# Reading a minibinder interface on an Hpt domain

A histidine of the kind that relays phosphoryl groups in bacterial signaling stands at the edge of this binding site. The target is an Hpt domain-containing protein from Sessilibacter corallicola, possibly just one domain of it, and the binder is a 69-residue helical miniprotein. Every structure and binding effect here comes from a model's predictions, not from measurement.

Target sequence: MAETKYFDSYALSSLKEILAGDFENLLSAYRKDVCEHFDVILHHLKQDDRSGVLKSVHSLKGSSGNIGALAFSKICENFETSVKDNEDSSIEENSRLFFESKTPLLLEIDSLLETCC

Starting binder: QFDAEEVLKKAFKELFEKEKKGKSKTSELEEAYKLLKKVYKTWKEQNSKHPFIAIFFEILIKKLEKELN

The two are predicted to dock like this:
């Protein structure tokens, strides 16, 4: 079996079983949301808009959990928690881990779309 | 206070349990369906840029309608 870093194989299997042909469309929509959320979060961080960061990270955390990207959802949760707690060293570390995940997450999504389609 | 992502997660779980385990009660499926429609209506009025959430709501609403007929 191919292993994925961010996606849980059981969660993916469950989604594919129930959603069948709708899964590809949903995963494609997730990819678009991922790109938008990364841009929005960066924007809010640059503006020191803590509320905007929290809203966007929370939504991305929930959407990632729903599509089966459980490890990425945990990265979002850790980042969200550090921002909520207003812990500067934790924010710096978790934002770094969060933004470093973007490219490999998108590559993993693209690989999944290639094998589904 | 209703979180769209949590409502979607719960509705999927109820569908999965019904279709794969045969365990969901009709009342739990009906509750999930009603909550999905209520939350989606409110969420849609305030959000237009997140196609994942909209698409997932629409998929789950249609599948629950099928299960409840």

Each mutant is built on, and compared with, the current lead, initially the starting binder. Residues belong to the binder unless marked as the target's.

## 1. Phe12Tyr, Lys63Asn

Phe12, in helix 1, rests on target Ser14, Leu15, Ile18 and Leu19. Lys63, in helix 3, touches the last two and hydrogen-bonds to the target Ile18 backbone. What follows from adding a hydroxyl and shortening the lysine?

Prediction: The calculation strongly disfavors this mutant and finds no reliable binding arrangement. Asparagine may lack the necessary reach, but the two effects cannot be separated.

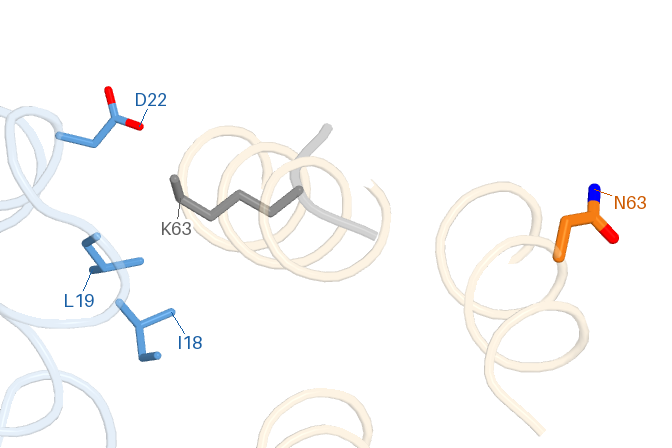
Lys63Asn, overlaid on the earlier pose near target Ile18, Leu19 and Asp22, with the old side chain gray, the new one orange and target residues blue. Only one of the repeated predictions is pictured each time, with dashes for its possible hydrogen bonds; a bond that most other predictions lack is treated as absent in the text.

## 2. Glu19Val, His50Asn, Ile53Arg, Phe56Asn

Glu19 touches target Ile18, and loop residue His50 touches target His37. Ile53 grazes the site, while Phe56 lies against target Leu19, Leu26 and Asn66. How does this combination fare?

Prediction: It is heavily disfavored, and its placement becomes uncertain. Putting a small amide against the target's leucines is one plausible cost.

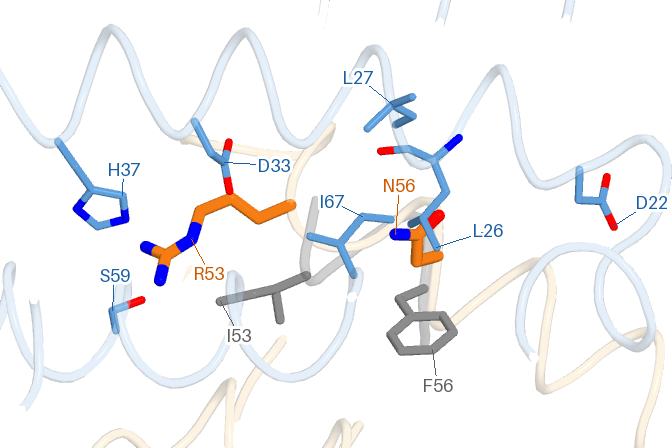
Phe56Asn and Ile53Arg, overlaid on the earlier pose near target Leu26, Asp33 and Ser59.

## 3. Leu8Val, Pro51Leu

Leu8 brushes target Asn66, and Pro51, early in helix 3, sits on target Asp33. Does hydrophobic size matter here?

Prediction: The mutant is strongly disfavored. Leu51 meets target Ala29 instead, while helix 1 loses contacts with target Ile18, Leu19 and Asn66. Either substitution may disturb how that helix sits.

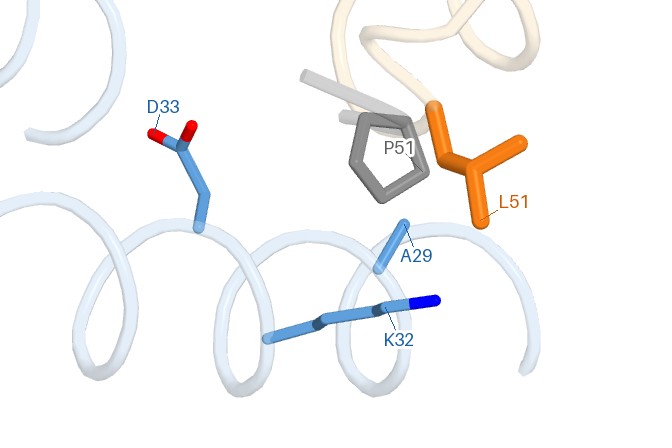
Pro51Leu beside target Ala29, Lys32 and Asp33.

## 4. Ala4Ser, Ser24Asn

Neither Ala4 in helix 1 nor Ser24 in a loop touches the target steadily. What do more polar replacements do?

Prediction: The calculation disfavors them by a wide margin. Both positions stay out of contact, yet hydrogen bonds to target His58, Ser59 and Asn66 vanish. The effect appears indirect, and its cause is unclear.

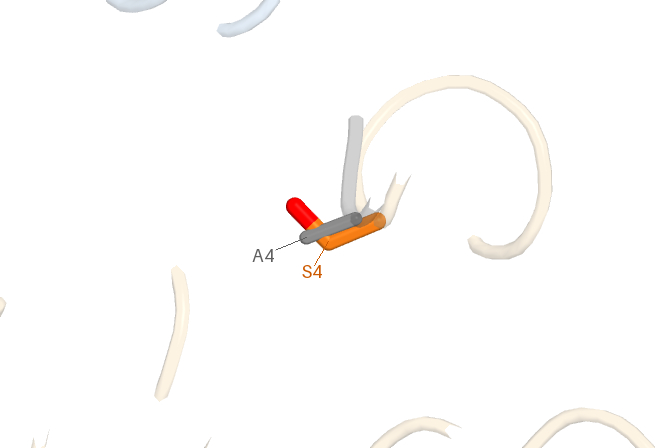
Ala4Ser, with no target residue close enough to draw.

## 5. Glu5Asn, Lys62Arg

Glu5, in helix 1, lies over target Gly62 and hydrogen-bonds to target Ser59 and Asn66. Lys62 has no steady partner. How do an amide and a guanidinium compare?

Prediction: The pair is favored and becomes the current lead. Asn5 hydrogen-bonds to the target's Ser59 backbone, Ser63 and Asn66, while Arg62 forms a salt bridge with target Asp22. An amide both donates and accepts hydrogen bonds, which probably suits this polar patch, though either substitution could supply the gain.

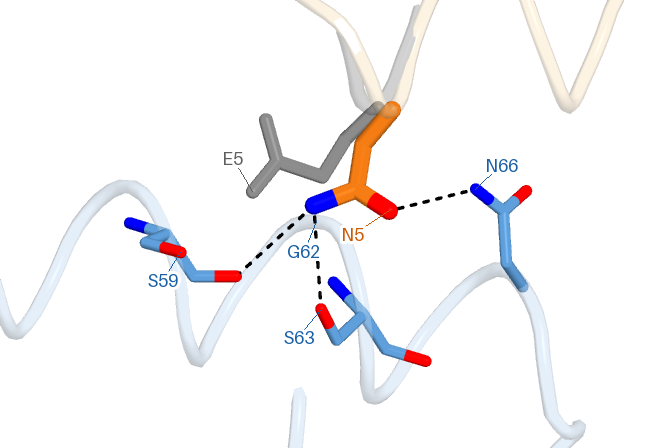
Glu5Asn among target Ser59, Gly62, Ser63 and Asn66.

## 6. Phe16Tyr, Lys63Leu

Phe16 covers target Ser14 and Ile18. Lys63 now touches target Leu19 and pairs with target Asp22. What happens with an extra hydroxyl and one less charge?

Prediction: The calculation is indifferent, so the lead stays. Tyr16 keeps the ring's contacts, and Leu63 only skims the target. The Lys63 salt bridge seems dispensable here.

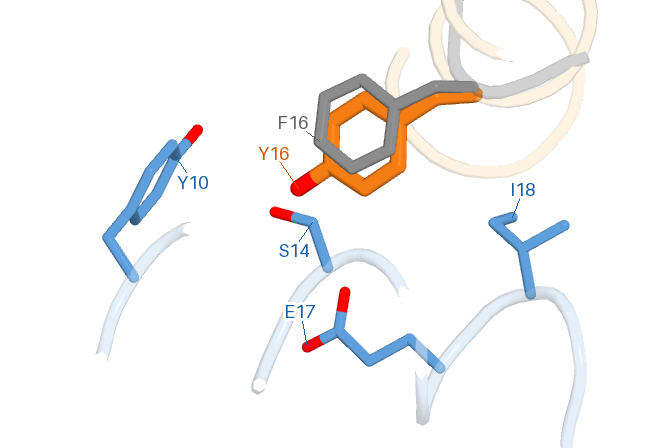
Phe16Tyr near target Tyr10, Ser14, Glu17 and Ile18.

## 7. Asn5Gly, Phe12Leu, Phe16Leu, Ile53Leu

Asn5 bonds to the polar patch, both phenylalanines meet target Ile18, and Ile53 is barely involved. How does the site respond to glycine and leucines?

Prediction: This mutant is sharply disfavored. Gly5 loses the hydrogen bonds, Leu12 no longer reaches target Leu19, and Leu16 keeps its partners. The missing amide and thinner hydrophobic cover may both contribute.

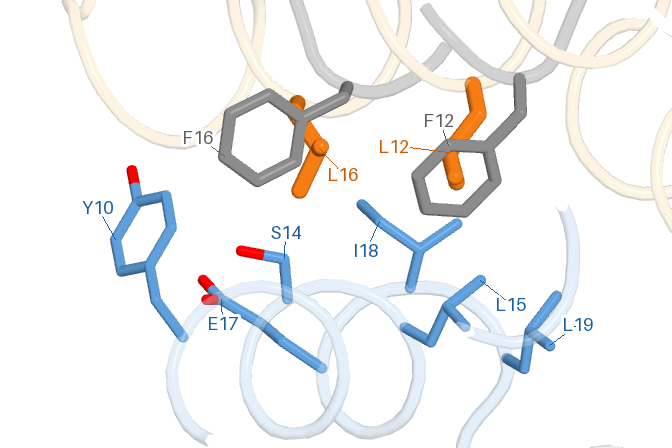
Phe12Leu and Phe16Leu near target Ser14, Leu15, Ile18 and Leu19.

## 8. Asn5Leu, Phe52Tyr, Phe56Asn, Ile59Tyr

Asn5 faces the polar patch. Phe52 nestles among target Leu26, Tyr30, Ser63, Ile67 and their neighbors, and Phe56 and Ile59 also touch target Leu26. What comes of redistributing polarity?

Prediction: The result is strongly disfavored, with no dependable model of the complex. Leucine cannot make the amide's hydrogen bonds, and asparagine probably matches the target's leucines poorly.

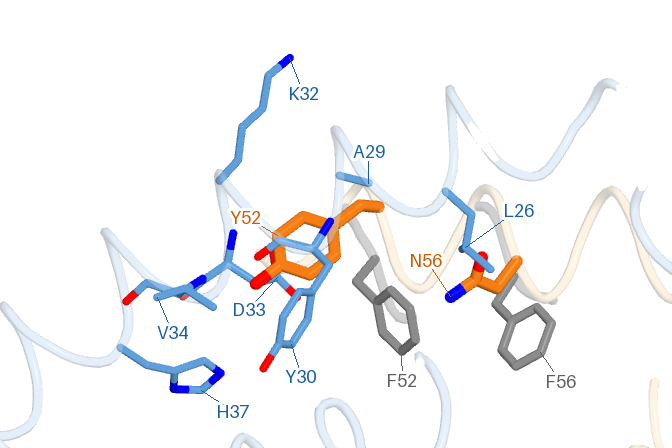
Phe52Tyr and Phe56Asn, overlaid on the earlier pose near target Leu26, Tyr30 and Asp33.

## 9. Lys20Val, Phe52Tyr, Phe56Met, Arg62Lys

Lys20 has no steady contact, Phe52 and Phe56 flank target Leu26, and Arg62 pairs with target Asp22. How do these mostly conservative substitutions compare?

Prediction: They are heavily disfavored. Tyr52 gains a hydrogen bond to the target Ser63 backbone, but Met56 holds only target Leu26, and the salt bridges to target Asp22 disappear. The losses presumably outweigh the new bond.

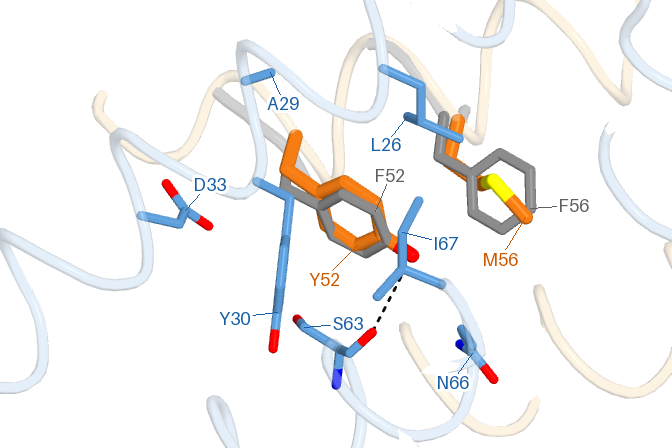
Phe52Tyr and Phe56Met near target Leu26, Tyr30, Ser63 and Asn66.

## 10. Phe12Leu, Lys49Tyr, Ile59Leu, Lys63Val

Phe12 and Lys63 touch target Leu19, Ile59 meets target Asp22 and Leu26, and loop residue Lys49 grazes target Glu36. What does this reshaping do?

Prediction: The calculation strongly disfavors it. The binder shifts, Leu12 and Tyr49 have no steady partners, and Leu59 and Val63 hardly reach the surface. Hydrophobicity without the matching shape seems insufficient.

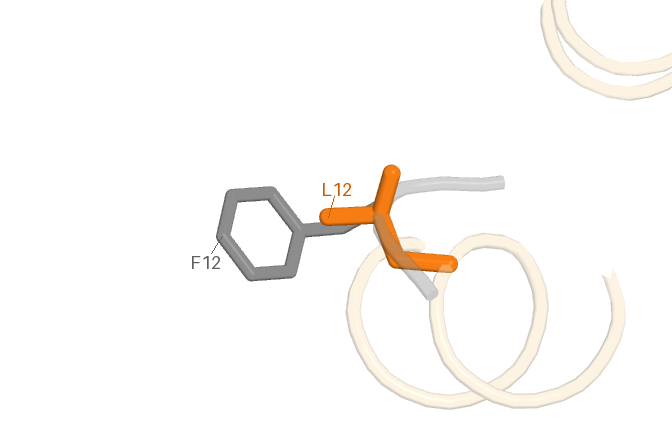
Phe12Leu, with the old binder overlaid on the new pose and no target residue close enough to draw.

## 11. Asp3Asn, Phe16Leu

Asp3, in the opening loop, hydrogen-bonds to target His58, and Phe16 covers target Ser14 and Ile18. What if one loses its charge and the other its ring?

Prediction: The mutant is disfavored by a large margin. Leu16 keeps its partners, but Asn3 drops the histidine bond and Asn5 loses its bonds to target Ser59 and Ser63. The carboxylate may help position this end of the binder, though Leu16 could share the blame.

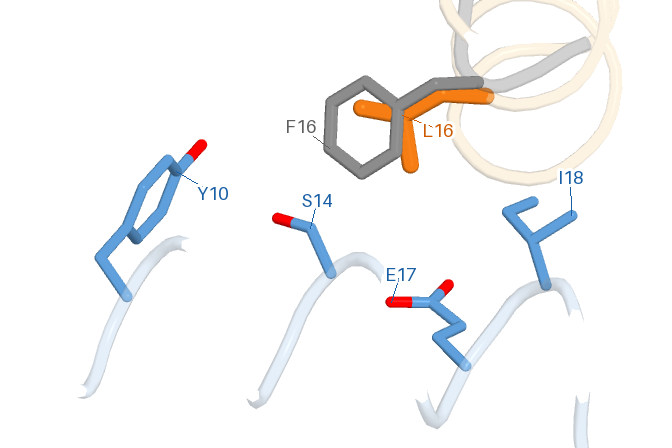
Phe16Leu near target Tyr10, Ser14, Glu17 and Ile18.

## 12. Lys18Arg, Pro51Ala

Lys18 makes no steady contact, and Pro51 sits on target Asp33. Does opening the proline ring matter?

Prediction: This mutant is neither favored nor disfavored, and is not kept. Ala51 touches target Ala29, and its backbone hydrogen-bonds to target Asp33, using an NH that proline lacks. That bond brings no evident net gain.

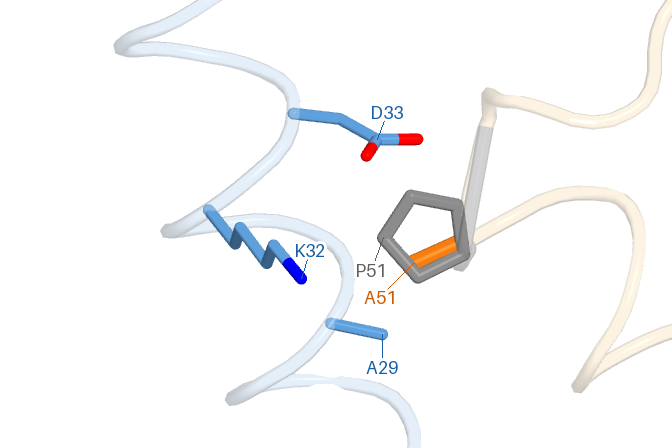
Pro51Ala beside target Ala29, Lys32 and Asp33.

## 13. Phe52Met, Phe56Trp

Both helix 3 rings touch target Leu26 and Asn66. How do a flexible chain and a larger ring fit?

Prediction: The calculation strongly disfavors them. Met52 keeps most neighbors and Trp56 adds target Leu15, but hydrogen bonds to target Asp33, His58 and Ser63 are lost. The altered bulk may displace the binder's polar contacts.

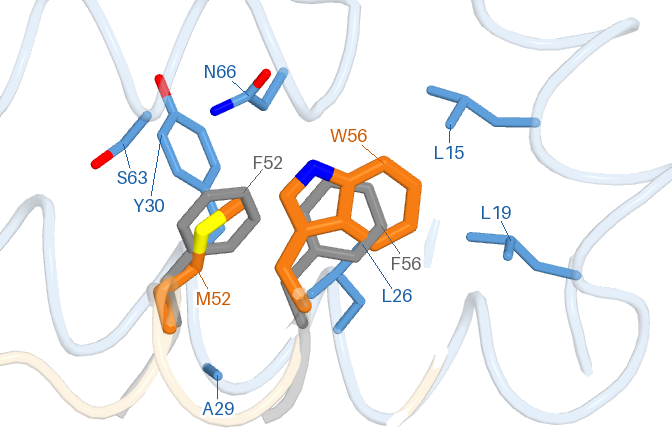
Phe52Met and Phe56Trp near target Leu15, Leu19, Leu26 and Tyr30.

## 14. Lys9Pro, Glu19Ala

Within helix 1, Lys9 brushes target Asn66 and Glu19 touches target Ile18. What do proline and alanine bring?

Prediction: They are sharply disfavored, leaving no trustworthy pose. Proline interrupts helical hydrogen bonding and probably distorts the helix carrying Asn5 and Phe12.

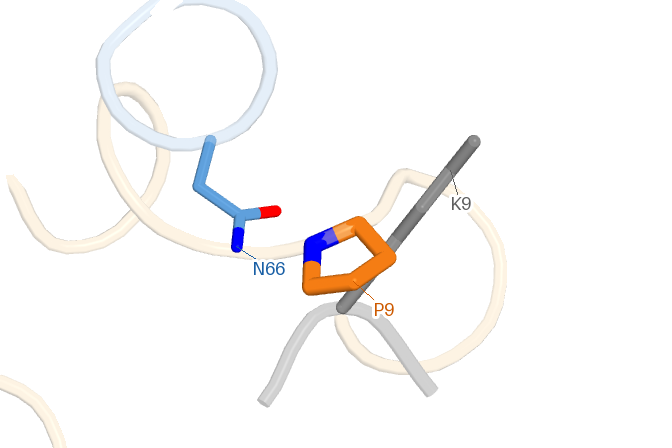
Lys9Pro, overlaid on the earlier pose near target Asn66.

## 15. Phe16Tyr, Glu19Ile, His50Glu, Pro51Ala

Phe16 and Glu19 touch target Ile18, His50 skims target Asp33 and His37, and Pro51 rests on target Asp33. How do these substitutions combine?

Prediction: The mutant is favored by the calculation and becomes the current lead. Ile19 offers target Ile18 a nonpolar partner, Glu50 hydrogen-bonds to target Ser59, and the Ala51 backbone bonds to target Asp33. Phe16Tyr and Pro51Ala each appeared in neutral mutants, which points tentatively to Ile19, Glu50 or the combination.

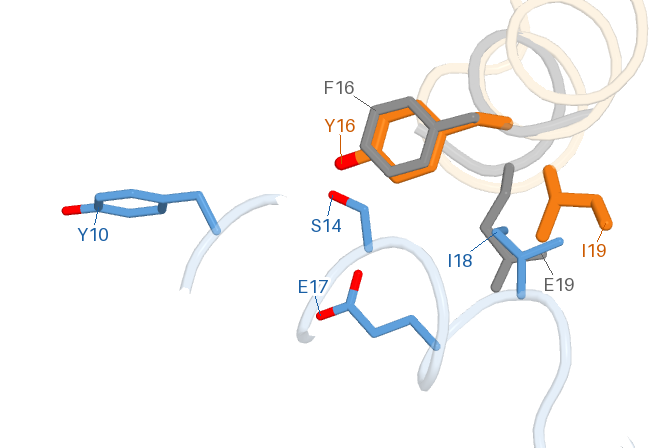
Phe16Tyr and Glu19Ile near target Ser14, Glu17 and Ile18.

## 16. Lys18Arg, Tyr33Lys

Neither Lys18 in helix 1 nor Tyr33 in helix 2 has a steady target partner. Does added positive charge register?

Prediction: The calculation shows no real preference, and the lead stands. Both new side chains remain out of contact, which likely explains the tie.

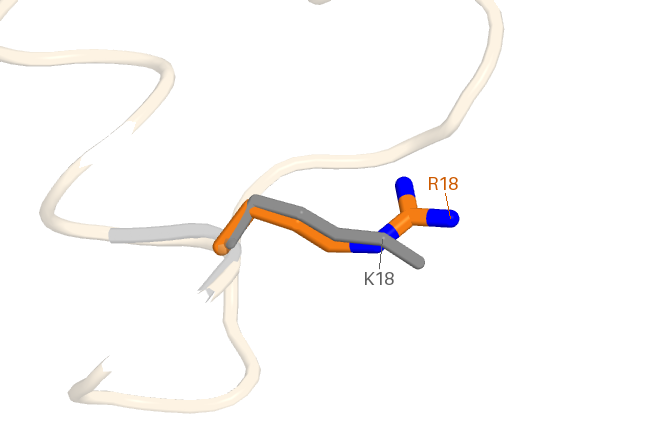
Lys18Arg, with no target residue close enough to draw.

## 17. Phe12Tyr, Lys63Leu

Phe12 rests on target Ser14, Leu15, Ile18 and Leu19, while Lys63 pairs with target Asp22. How does tyrosine fare alongside leucine?

Prediction: The mutant is about level with the lead, which stays. Tyr12 trades some packing for hydrogen bonds to the backbones of target Ser14 and Leu15, and Leu63 makes little contact. Tyrosine is tolerated here, so mutant 1 may have suffered from Asn63 or its different background.

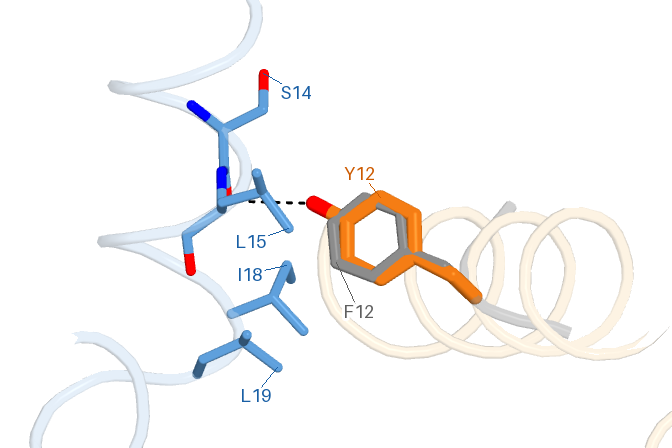
Phe12Tyr beside target Ser14, Leu15, Ile18 and Leu19.

## 18. Asp3Lys, Phe12Leu, Phe56Tyr, Ile59Ala

Asp3 bonds to target His58, Phe12 and Phe56 meet target Leu19, and Ile59 touches target Asp22 and Leu26. What follows from reversing a charge and resizing these side chains?

Prediction: The mutant is heavily disfavored and cannot be placed with confidence. Losing the histidine's partner and shrinking the hydrophobic face are both plausible causes.

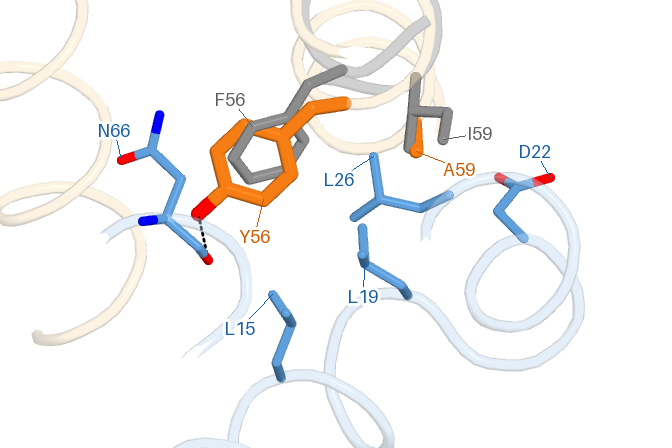
Phe56Tyr and Ile59Ala, overlaid on the earlier pose near target Leu19, Asp22 and Leu26.

## 19. Asn5Phe, Glu6Asp, Ala51Pro, Ile55Leu

Asn5 bonds to the polar patch, Glu6 has no steady partner, Ala51 bonds to target Asp33, and Ile55 touches target Leu26. How does this set compare?

Prediction: It is strongly disfavored, again without a reliable pose. Pro51 was present in earlier leads, so a likelier problem is Phe5, a bulky ring unable to replace the amide's hydrogen bonds.

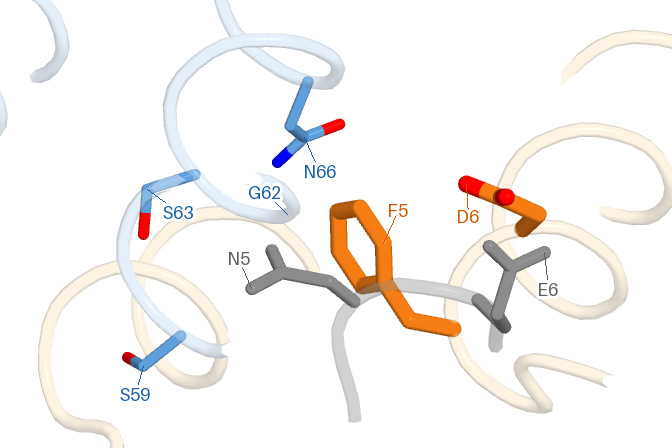
Asn5Phe and Glu6Asp, overlaid on the earlier pose near target Ser59, Gly62, Ser63 and Asn66.

## What the target wants

The best design is mutant 15, carrying Glu5Asn, Phe16Tyr, Glu19Ile, His50Glu, Pro51Ala and Lys62Arg. The calculation favors it strongly over the start and models its interface with confidence.

Final binder: QFDANEVLKKAFKELYEKIKKGKSKTSELEEAYKLLKKVYKTWKEQNSKEAFIAIFFEILIRKLEKELN

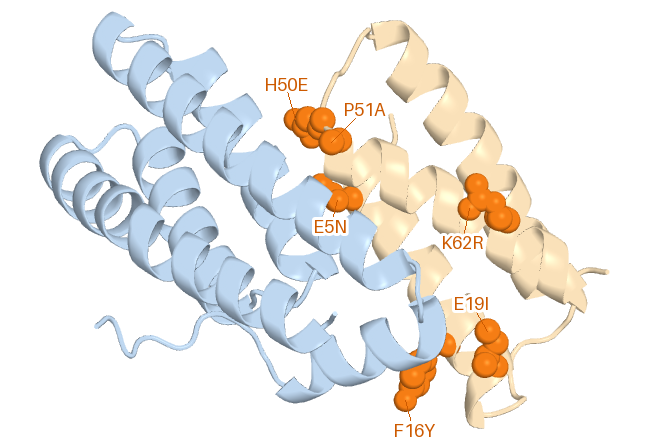
The final complex, with the target pale blue, the binder pale orange and side chains that differ from the start shown as orange spheres.

The predictions favor a hydrophobic face with polar contacts at its edge, although every mutant combines substitutions, so individual roles remain inferences. Aromatic rings at binder positions 12 and 16, together with Ile19, cover the region around target Ile18. Phe52, Ile55, Phe56 and Ile59 surround target Leu26, and every mutant that replaces one of them is disfavored.

On the polar side, the predictions favor Asp3 at target His58 and the compact amide of Asn5 among target Ser59, Ser63 and Asn66. The best design also has Glu50 at target Ser59 and a small Ala51 whose backbone meets target Asp33. A basic residue can pair with target Asp22, but Lys63 is replaceable by leucine, and the Arg62 salt bridge is not a steady feature of the final model.

The predictions argue against leucine at 12 or 16, glycine or bulky nonpolar residues at 5, removing the acid at 3, and proline in the middle of helix 1. Even positions outside the interface deserve a check, since substitutions there can accompany the loss of modeled hydrogen bonds elsewhere.